Designing an antibody Fv against a PqqD family protein

An aspartate near the end of a helix stands out at this site, with both chains of the starting antibody gathered around it. The target is a PqqD family protein from the Terrabacteria group, possibly just one domain of it. Every structure and binding verdict here comes from computation rather than experiment.

Target sequence: MSAPFLAAELDGEVVLLDVAKARLIHLDSAARRVWEACEGRTTAEMTATLGGPEQHLAESLRSLADAGVLWEEDGRWRRASLRWVGPR

Starting Fv: VH: EVQLVESGGGLVQPGGSLRLSCAASGFTSNILAIHWVRQAPGKGLEWVASINLITGYTSYADSVKGRFTISADTSKNTAYLQMNSLRAEDTAVYYCARPTLHRSGGLIFTSGFDYWGQGTLVTVSS VL: DIQMTQSPSSLSASVGDRVTITCRASQSIRNLLAWYQQKPGKAPKLLIYSASNLQSGVPSRFSGSRSGTDFTLTISSLQPEDFATYYCQQDYSTPDTFGQGTKVEIK

Modelled complex:
């Protein structure tokens, strides 16, 4: 099990840092909304929850997976563990 | 011109020491980490060590732990690899590399190493 | 440590051939795999990041794919400049680990 990302909020956006590997991910507000809503849901359930075009959501989920902050298990999204640092 | 340049390689006897440098120039944004990767003659790539330049956290391959120390001087954009108690199996070309920063889909994230130095040869031989 | 098993160790091919190189991880690494090309005397060059994304400046004949812990690099139509050694790298956990390499030679 991987160590959690350190998470910090800046102006509604999120920065995630993997301490050991120096993996850094910055999410704008829209990407953050997708990432926060994804845990345990299928893409179809995400579409129902967030609205908007399914293709746009699929592209956003792909970018988040490319960054290593979420992945699919058995058709459902899982997101990386995190620990918040500093005030929110 | 964006580049990473290794230096400090050479011929050394077993049990000796060398310090390698990895100097970065031409980068317009902060370098988040430096990795050392080595390649013995005719062999594949082996990760050696890394330093997270944001946190200072260091990691080492088991084969070098206790003998090698990675450090950095961010004011000079330079990372170092102090190699002590050198052995014949440490003979290799030593590369430094940095994580790639990508922009896509409302994200900025790191994946893969886009810049590598040209390498510096370390030969450990009697 | 995560072992990356790369196959084949070498192959011979002609210009224009479709070439496929496989890398298998000993455990899940999600999509956190990169592919590199290395020519003699040169540093590795990044081709593919996050399993399937083409690095800027890399020709579109290169592509990457993932099925579970199996990863594939494909060159759709081999060019003379593609004769090199190819490595995969997992970037999921420390220590980073590389496949042993695949040498692509002229037939």
């Amino acid at each position: 099990m991987s160590a959690p990302f350190l998470a910090a909020e800046l102006d509604g956006e999120v920065v995630l840092l993997d301490v050991a590997k120096a993996r850094l991910i910055h999410l704008d507000s829209a990407a953050r909304r997708v990432w926060e809503a994804c845990e345990g849901r299928t893409t179809a359930e995400m579409t129902a929850t967030l609205g908007g075009p399914e293709q746009h959501l699929a592209e956003s989920l792909r970018s988040l997976a490319d960054a290593g902050v979420l992945w699919e298990e058995d058709g459902r999204w899982r997101r990386a563990s995190l620990r918040w640092v500093g005030p929110r | 011109e964006v580049q990473l340049v290794e230096s400090g390689g050479g011929l050394v006897q077993p049990g000796g020491s060398l310090r390698l440098s990895c100097a970065a120039s031409g980068f317009t944004s902060n370098i988040l980490a430096i990795h050392w990767v080595r390649q013995a003659p005719g062999k594949g790539l082996e990760w050696v060590a890394s330093i997270n330049l944001i946190t200072g956290y260091t990691s080492y391959a088991d084969s070098v732990k206790g003998r090698f120390t990675i450090s950095a001087d961010t004011s000079k954009n330079t990372a170092y690899l102090q190699m002590n108690s050198l052995r014949a199996e440490d003979t290799a070309v030593y590369y430094c590399a940095r994580p790639t920063l990508h922009r896509s889909g409302g994200l900025i994230f790191t994946s893969g190493f886009d810049y590598w130095g040209q390498g510096t040869l370390v030969t450990v031989s009697s | 440590d995560i072992q990356m098993t790369q196959s084949p160790s070498s192959l011979s091919a002609s210009v224009g051939d479709r070439v496929t190189i496989t890398c298998r991880a000993s455990q899940s690494i999600r999509n956190l795999l990169a592919w590199y090309q290395q020519k003699p005397g040169k540093a590795p060059k990044l081709l593919i990041y996050s399993a399937s994304n083409l690095q800027s400046g890399v020709p579109s004949r290169f592509s990457g794919s993932r099925s579970g812990t199996d990863f594939t690099l494909t060159i759709s139509s081999l060019q003379p400049e593609d004769f090199a050694t190819y490595y995969c790298q997992q970037d999921y956990s420390t220590p980073d680990t590389f496949g042993q390499g695949t040498k692509v030679e002229i037939k």

Binder residues carry HC (heavy chain) or LC (light chain), and unprefixed residues, such as that aspartate, Asp66, are the target's. Numbering is sequential along each chain. At the start, CDR-H3 runs along the strand containing Leu24 and His26 and reaches the helix containing Ser63 and Asp66. Each variant is built on, and compared with, the reference: the best design so far.

1. Q: With HC Leu107 to Met and HC Phe109 to Arg, is predicted binding tightened or loosened? A: Greatly loosened, by the look of it. In the reference, HC Leu107 rests against Ile25, Ser63 and Leu64, and HC Phe109 against Ile25, Asp66 and Ala67. The variant cannot be placed reliably, so its contacts are unknown. A charged arginine may suit this largely nonpolar patch poorly.

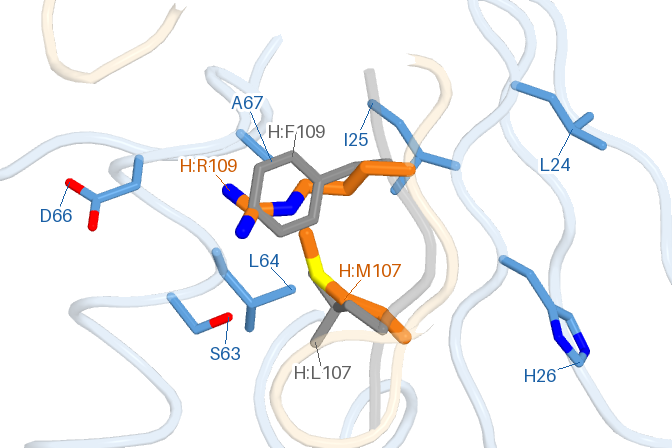
HC Leu107 to Met and HC Phe109 to Arg near Ile25, Leu64 and Asp66, with old side chains gray, new ones orange and target residues blue. Throughout, dashed lines are the polar contacts of just the one model drawn; the text counts only contacts that most of the models share.

2. Q: Quick sanity check on HC Phe109 to Trp and LC Asp91 to Lys: gain, loss, or wash? A: A large predicted loss, again without a dependable model of the complex. LC Asp91 forms a salt bridge with Lys21 in the reference, so lysine there probably brings repulsion. The bulkier tryptophan may also fit badly.

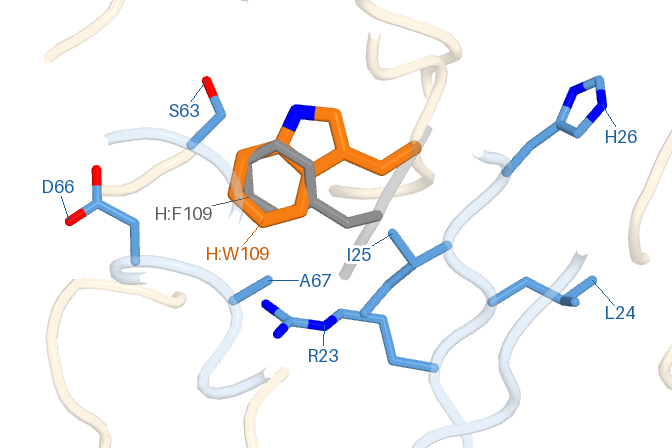
HC Phe109 to Trp, with Ile25, Asp66 and Ala67.

3. Q: What consequence do HC Phe109 to His and LC Tyr92 to Phe have for binding? A: Modelled binding becomes weaker. The smaller, more polar histidine keeps Ile25 and Ala67 but loses Asp66. Without its hydroxyl, LC Phe92 no longer hydrogen-bonds to Ser2, and the bridge from LC Asp91 to Lys21 also disappears. Either mutation could be responsible.

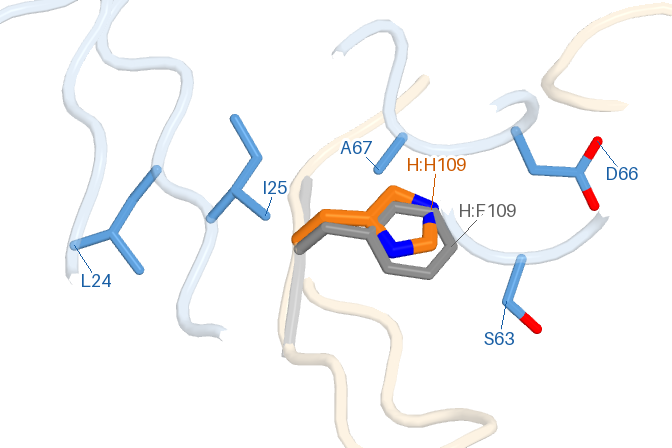
HC Phe109 to His, with Ile25, Asp66 and Ala67.

4. Q: What do HC Phe109 to Asn and LC Ser93 to Trp do to predicted affinity? A: They reduce it sharply. Asparagine gives up the ring's contacts and only grazes Leu24. LC Trp93 gains a backbone hydrogen bond to Lys21, which the serine only brushed, but that apparently cannot make up for the lost nonpolar packing.

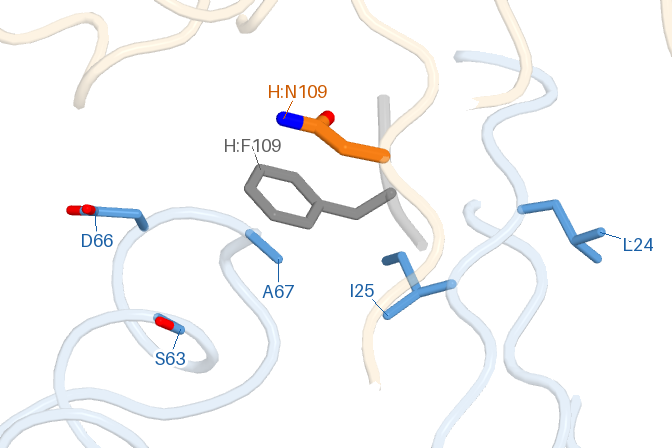
HC Phe109 to Asn, with Leu24, Ile25 and Ala67.

5. Q: With LC Asn53 to Met and LC Asp96 to Glu, is predicted binding tightened or loosened? A: Loosened, it seems. Methionine lies against Asp66 but cannot replace the asparagine's hydrogen bond to it. Glutamate keeps the negative charge yet loses the salt bridge to Lys21, suggesting that side-chain length matters as well as charge.

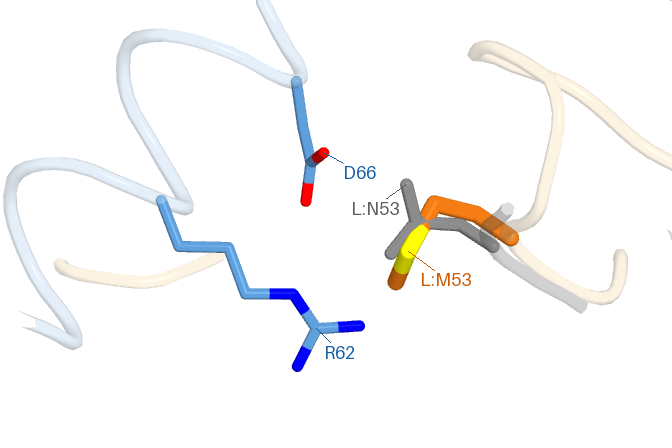
LC Asn53 to Met, with Arg62 and Asp66.

6. Q: HC Leu32 to Ile and HC Gly106 to Pro: gain, loss, or wash? A: A predicted loss. Isoleucine meets Leu24 just as leucine does. Proline touches Ala31, but the glycine's backbone hydrogen bond with Asp28 goes, as does the bond from HC Ser104 to Ser63. The rigid proline may distort the loop.

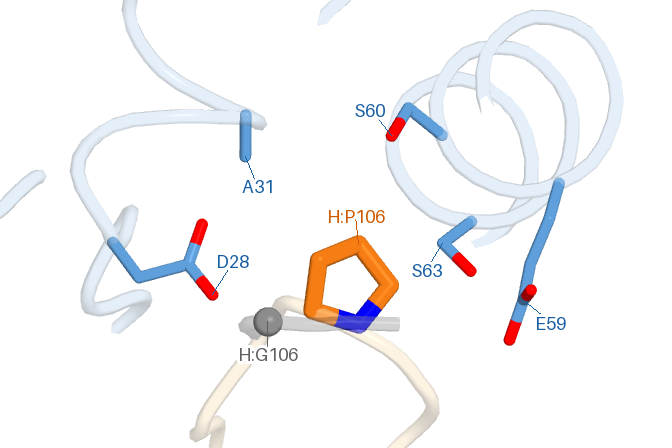
HC Gly106 to Pro, with Asp28, Ala31 and Ser63.

7. Q: What consequence do HC Leu101 to Trp and HC Ser104 to Leu have for binding? A: Computed binding becomes stronger. Tryptophan reaches Leu24 from a position that had no lasting contact. HC Leu104 trades the serine's hydrogen bond to Ser63 for packing against Ser63 and Asp66. The added contact surface plausibly outweighs light-chain hydrogen bonds lost at Ala65 and Ser2. This variant becomes the reference.

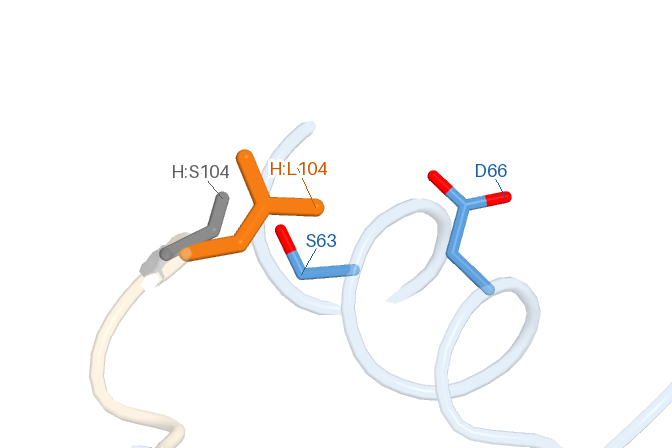
HC Ser104 to Leu, with Ser63 and Asp66.

8. Q: Please excuse the basic question, but what do HC Leu104 to Arg and HC Leu107 to Val do to affinity? A: They raise it, in the prediction. Arginine replaces the leucine's packing with a salt bridge to Asp66 and a backbone hydrogen bond to Ser63, although it sits near the similarly charged Arg62. Valine keeps Ser63 and Leu64 and exchanges Ala31 for Leu27. The charge pairing is a likely contributor, and both mutations carry forward in the new reference.

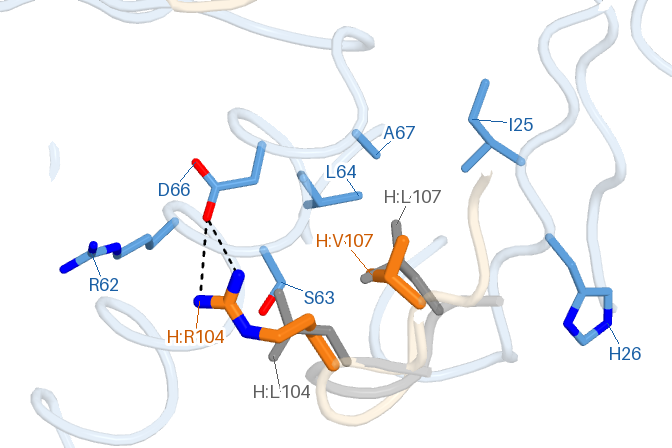
HC Leu104 to Arg and HC Leu107 to Val, with Arg62, Ser63, Leu64 and Asp66.

9. Q: With HC Tyr57 to Ser and HC Ile108 to Thr, is predicted binding tightened or loosened? A: Seemingly neither, so the reference stands. Serine gives up the tyrosine's packing against Val19 and Ala20. Threonine keeps the bond with His26, which runs between backbones and needs no particular side chain. HC Thr110 loses its hydrogen bonds to Leu24, perhaps offset by one from HC Gly105 to Ser60.

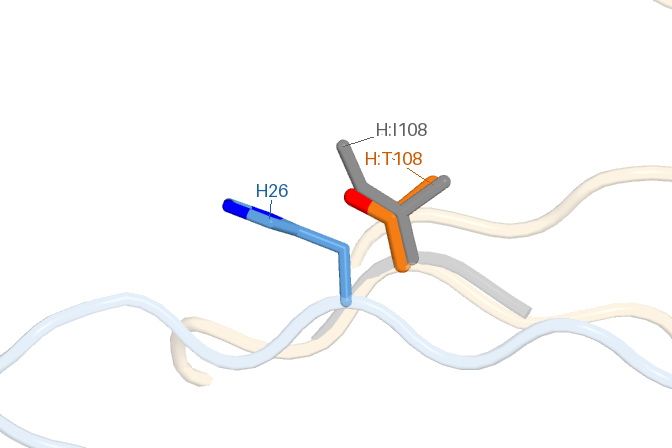
HC Ile108 to Thr, with His26.

10. Q: Quick check on LC Asn53 to Asp and LC Asp91 to Arg: gain, loss, or wash? A: A large computed loss. LC Asp53 puts negative charge beside Asp66 in place of a hydrogen bond. LC Asp91 bridges to Lys21 and Arg23 in the current reference, whereas arginine scarcely meets them. Each mutation sets like charges together, which probably explains the drop.

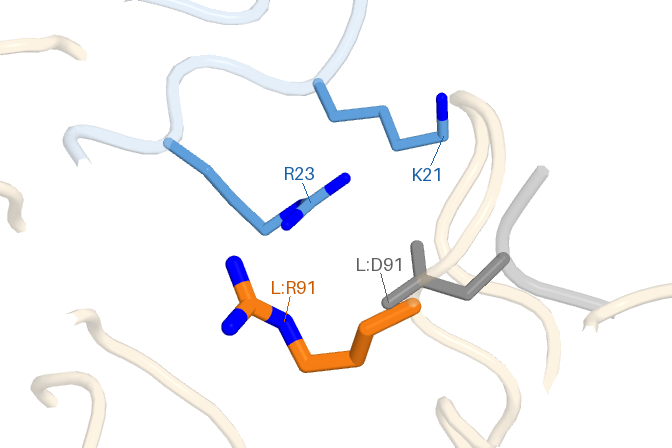
LC Asp91 to Arg, with Lys21 and Arg23.

11. Q: What consequence do HC Phe109 to Ile and LC Asp96 to Thr have for binding? A: Predicted binding becomes much weaker. The antibody settles differently, with isoleucine keeping Ala67 but leaving Ile25 and Asp66 for Arg23 and Ser63. Neutral threonine loses the salt bridge to Lys21. Either the missing ring or the missing charge could account for this.

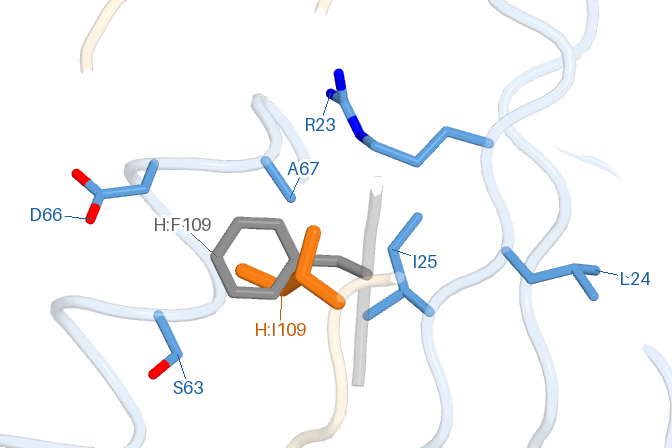
HC Phe109 to Ile, with Arg23, Ile25, Ser63 and Ala67.

12. Q: What do HC Phe109 to Val and LC Asp91 to Asn do to modelled affinity? A: They reduce it greatly. Valine retains only Ile25, apparently too short to span the patch. Asparagine resembles aspartate in shape but lacks its charge, and the bridges to Lys21 and Arg23 vanish. CDR-H2 also loses contacts with Leu17, Val19 and Ala22.

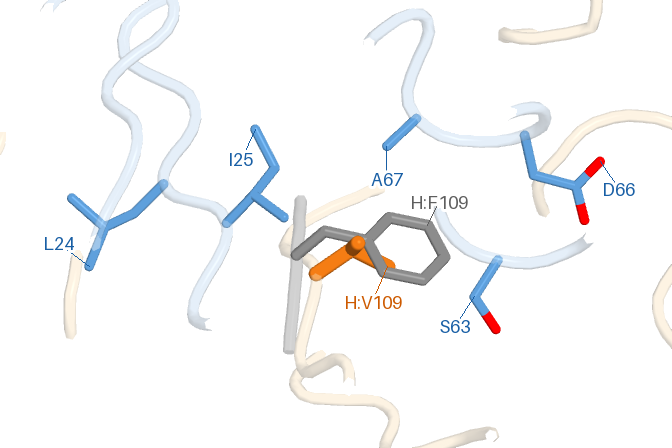
HC Phe109 to Val, with Ile25, Asp66 and Ala67.

13. Q: With HC Leu32 to Tyr and LC Ser93 to Arg, is predicted binding tightened or loosened? A: Neither, by the look of it, and the mutations are not kept. Tyrosine takes over the leucine's contact with Leu24. Arginine adds a hydrogen bond to Ser2, from a position that only skimmed Lys21. Such a bond near the chain's end may be worth little.

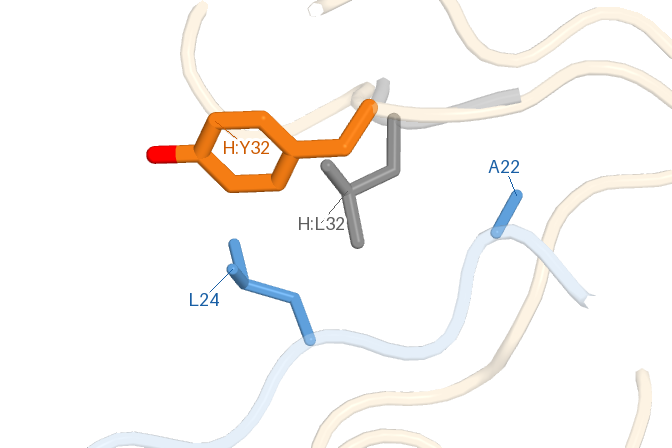
HC Leu32 to Tyr, with Ala22 and Leu24.

14. Q: HC Arg104 to Leu and HC Gly106 to Pro: gain, loss, or wash? A: A modelled loss. Leucine keeps the backbone bond to Ser63 and lies against Asp66, but cannot form the salt bridge. Proline touches Ala31, and this time a backbone bond with Asp28 survives. The lost charge pair is a plausible cause, though proline may share the blame.

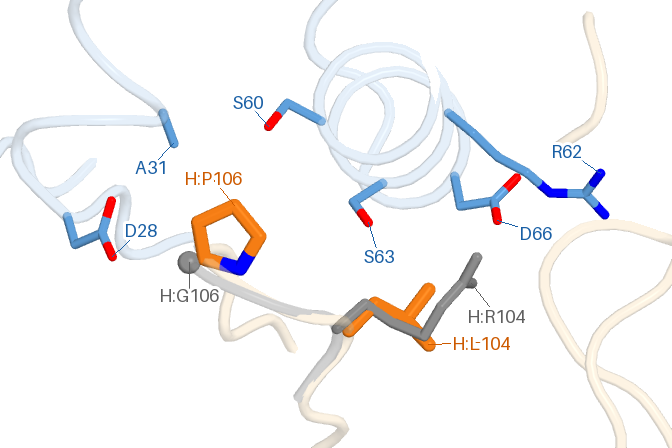
HC Arg104 to Leu and HC Gly106 to Pro, with Asp28, Ala31, Ser63 and Asp66.

15. Q: What consequence do HC Tyr57 to Trp and HC Thr110 to Asp have for binding? A: Essentially none is predicted, and the reference stays. Tryptophan keeps Val19, leaves Ala20 and reaches Leu17 and Ala22. Aspartate lies against Arg23 without a salt bridge and loses the threonine's hydrogen bonds to Arg23 and Leu24. Gains and losses may cancel.

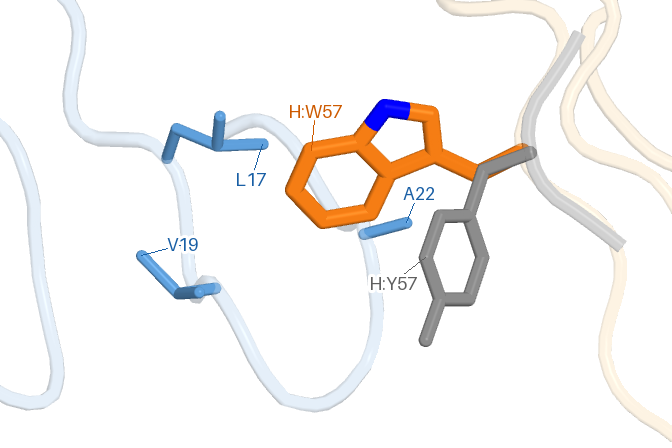
HC Tyr57 to Trp, with Leu17, Val19 and Ala22 and the old binder laid onto the new pose.

16. Q: What do HC Ser59 to Gln and HC Ser111 to Pro do to predicted affinity? A: They raise it. Local contacts do not explain why: HC position 59 goes from brushing Ala20 to brushing Lys21 and Ala22, and HC position 111 hardly meets Arg23 before or after. The antibody repositions, and HC Arg104 gains contact with Glu59 and a further hydrogen bond to Ser63. Proline might steady CDR-H3. This variant becomes the reference.

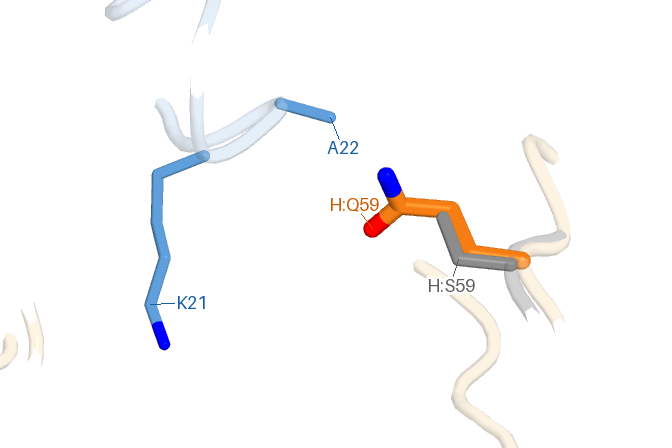
HC Ser59 to Gln, with Lys21 and Ala22 and the old binder laid onto the new pose.

Variant 16 is the best design overall, with a confidently modelled interface and predicted binding far better than at the start. It carries HC Gln59, HC Trp101, HC Arg104, HC Val107 and HC Pro111, with the light chain unchanged.

Final Fv: VH: EVQLVESGGGLVQPGGSLRLSCAASGFTSNILAIHWVRQAPGKGLEWVASINLITGYTQYADSVKGRFTISADTSKNTAYLQMNSLRAEDTAVYYCARPTWHRRGGVIFTPGFDYWGQGTLVTVSS VL: DIQMTQSPSSLSASVGDRVTITCRASQSIRNLLAWYQQKPGKAPKLLIYSASNLQSGVPSRFSGSRSGTDFTLTISSLQPEDFATYYCQQDYSTPDTFGQGTKVEIK

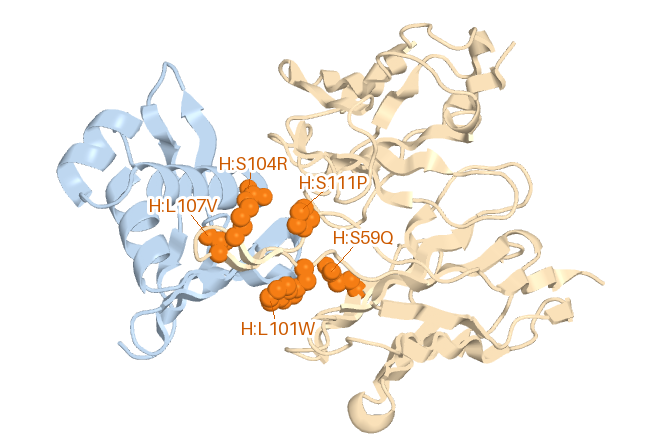
The whole final complex, with the target pale blue, the binder pale orange and side chains that differ from the start as orange spheres.

What does this target want from a binder? Mutations came in pairs, so lessons about single positions are inferences. At the helix, the predictions favor HC Arg104 and the neutral hydrogen bonder LC Asn53 facing Asp66, a compact nonpolar HC Val107 against Leu64, and HC Phe109 over Ala67. Every variant replacing that phenylalanine fares worse. Opposite Lys21 and Arg23 they favor short acidic side chains, LC Asp91 and LC Asp96. CDR-H3 also bonds backbone to backbone with His26 and Asp28, through HC Ile108 and HC Gly106.

HC positions 32, 57, 108 and 110 and LC position 93 appear to tolerate some change. The predictions argue against proline at HC position 106, an acid at LC position 53, and removing or reversing the negative charges that face Lys21 and Arg23.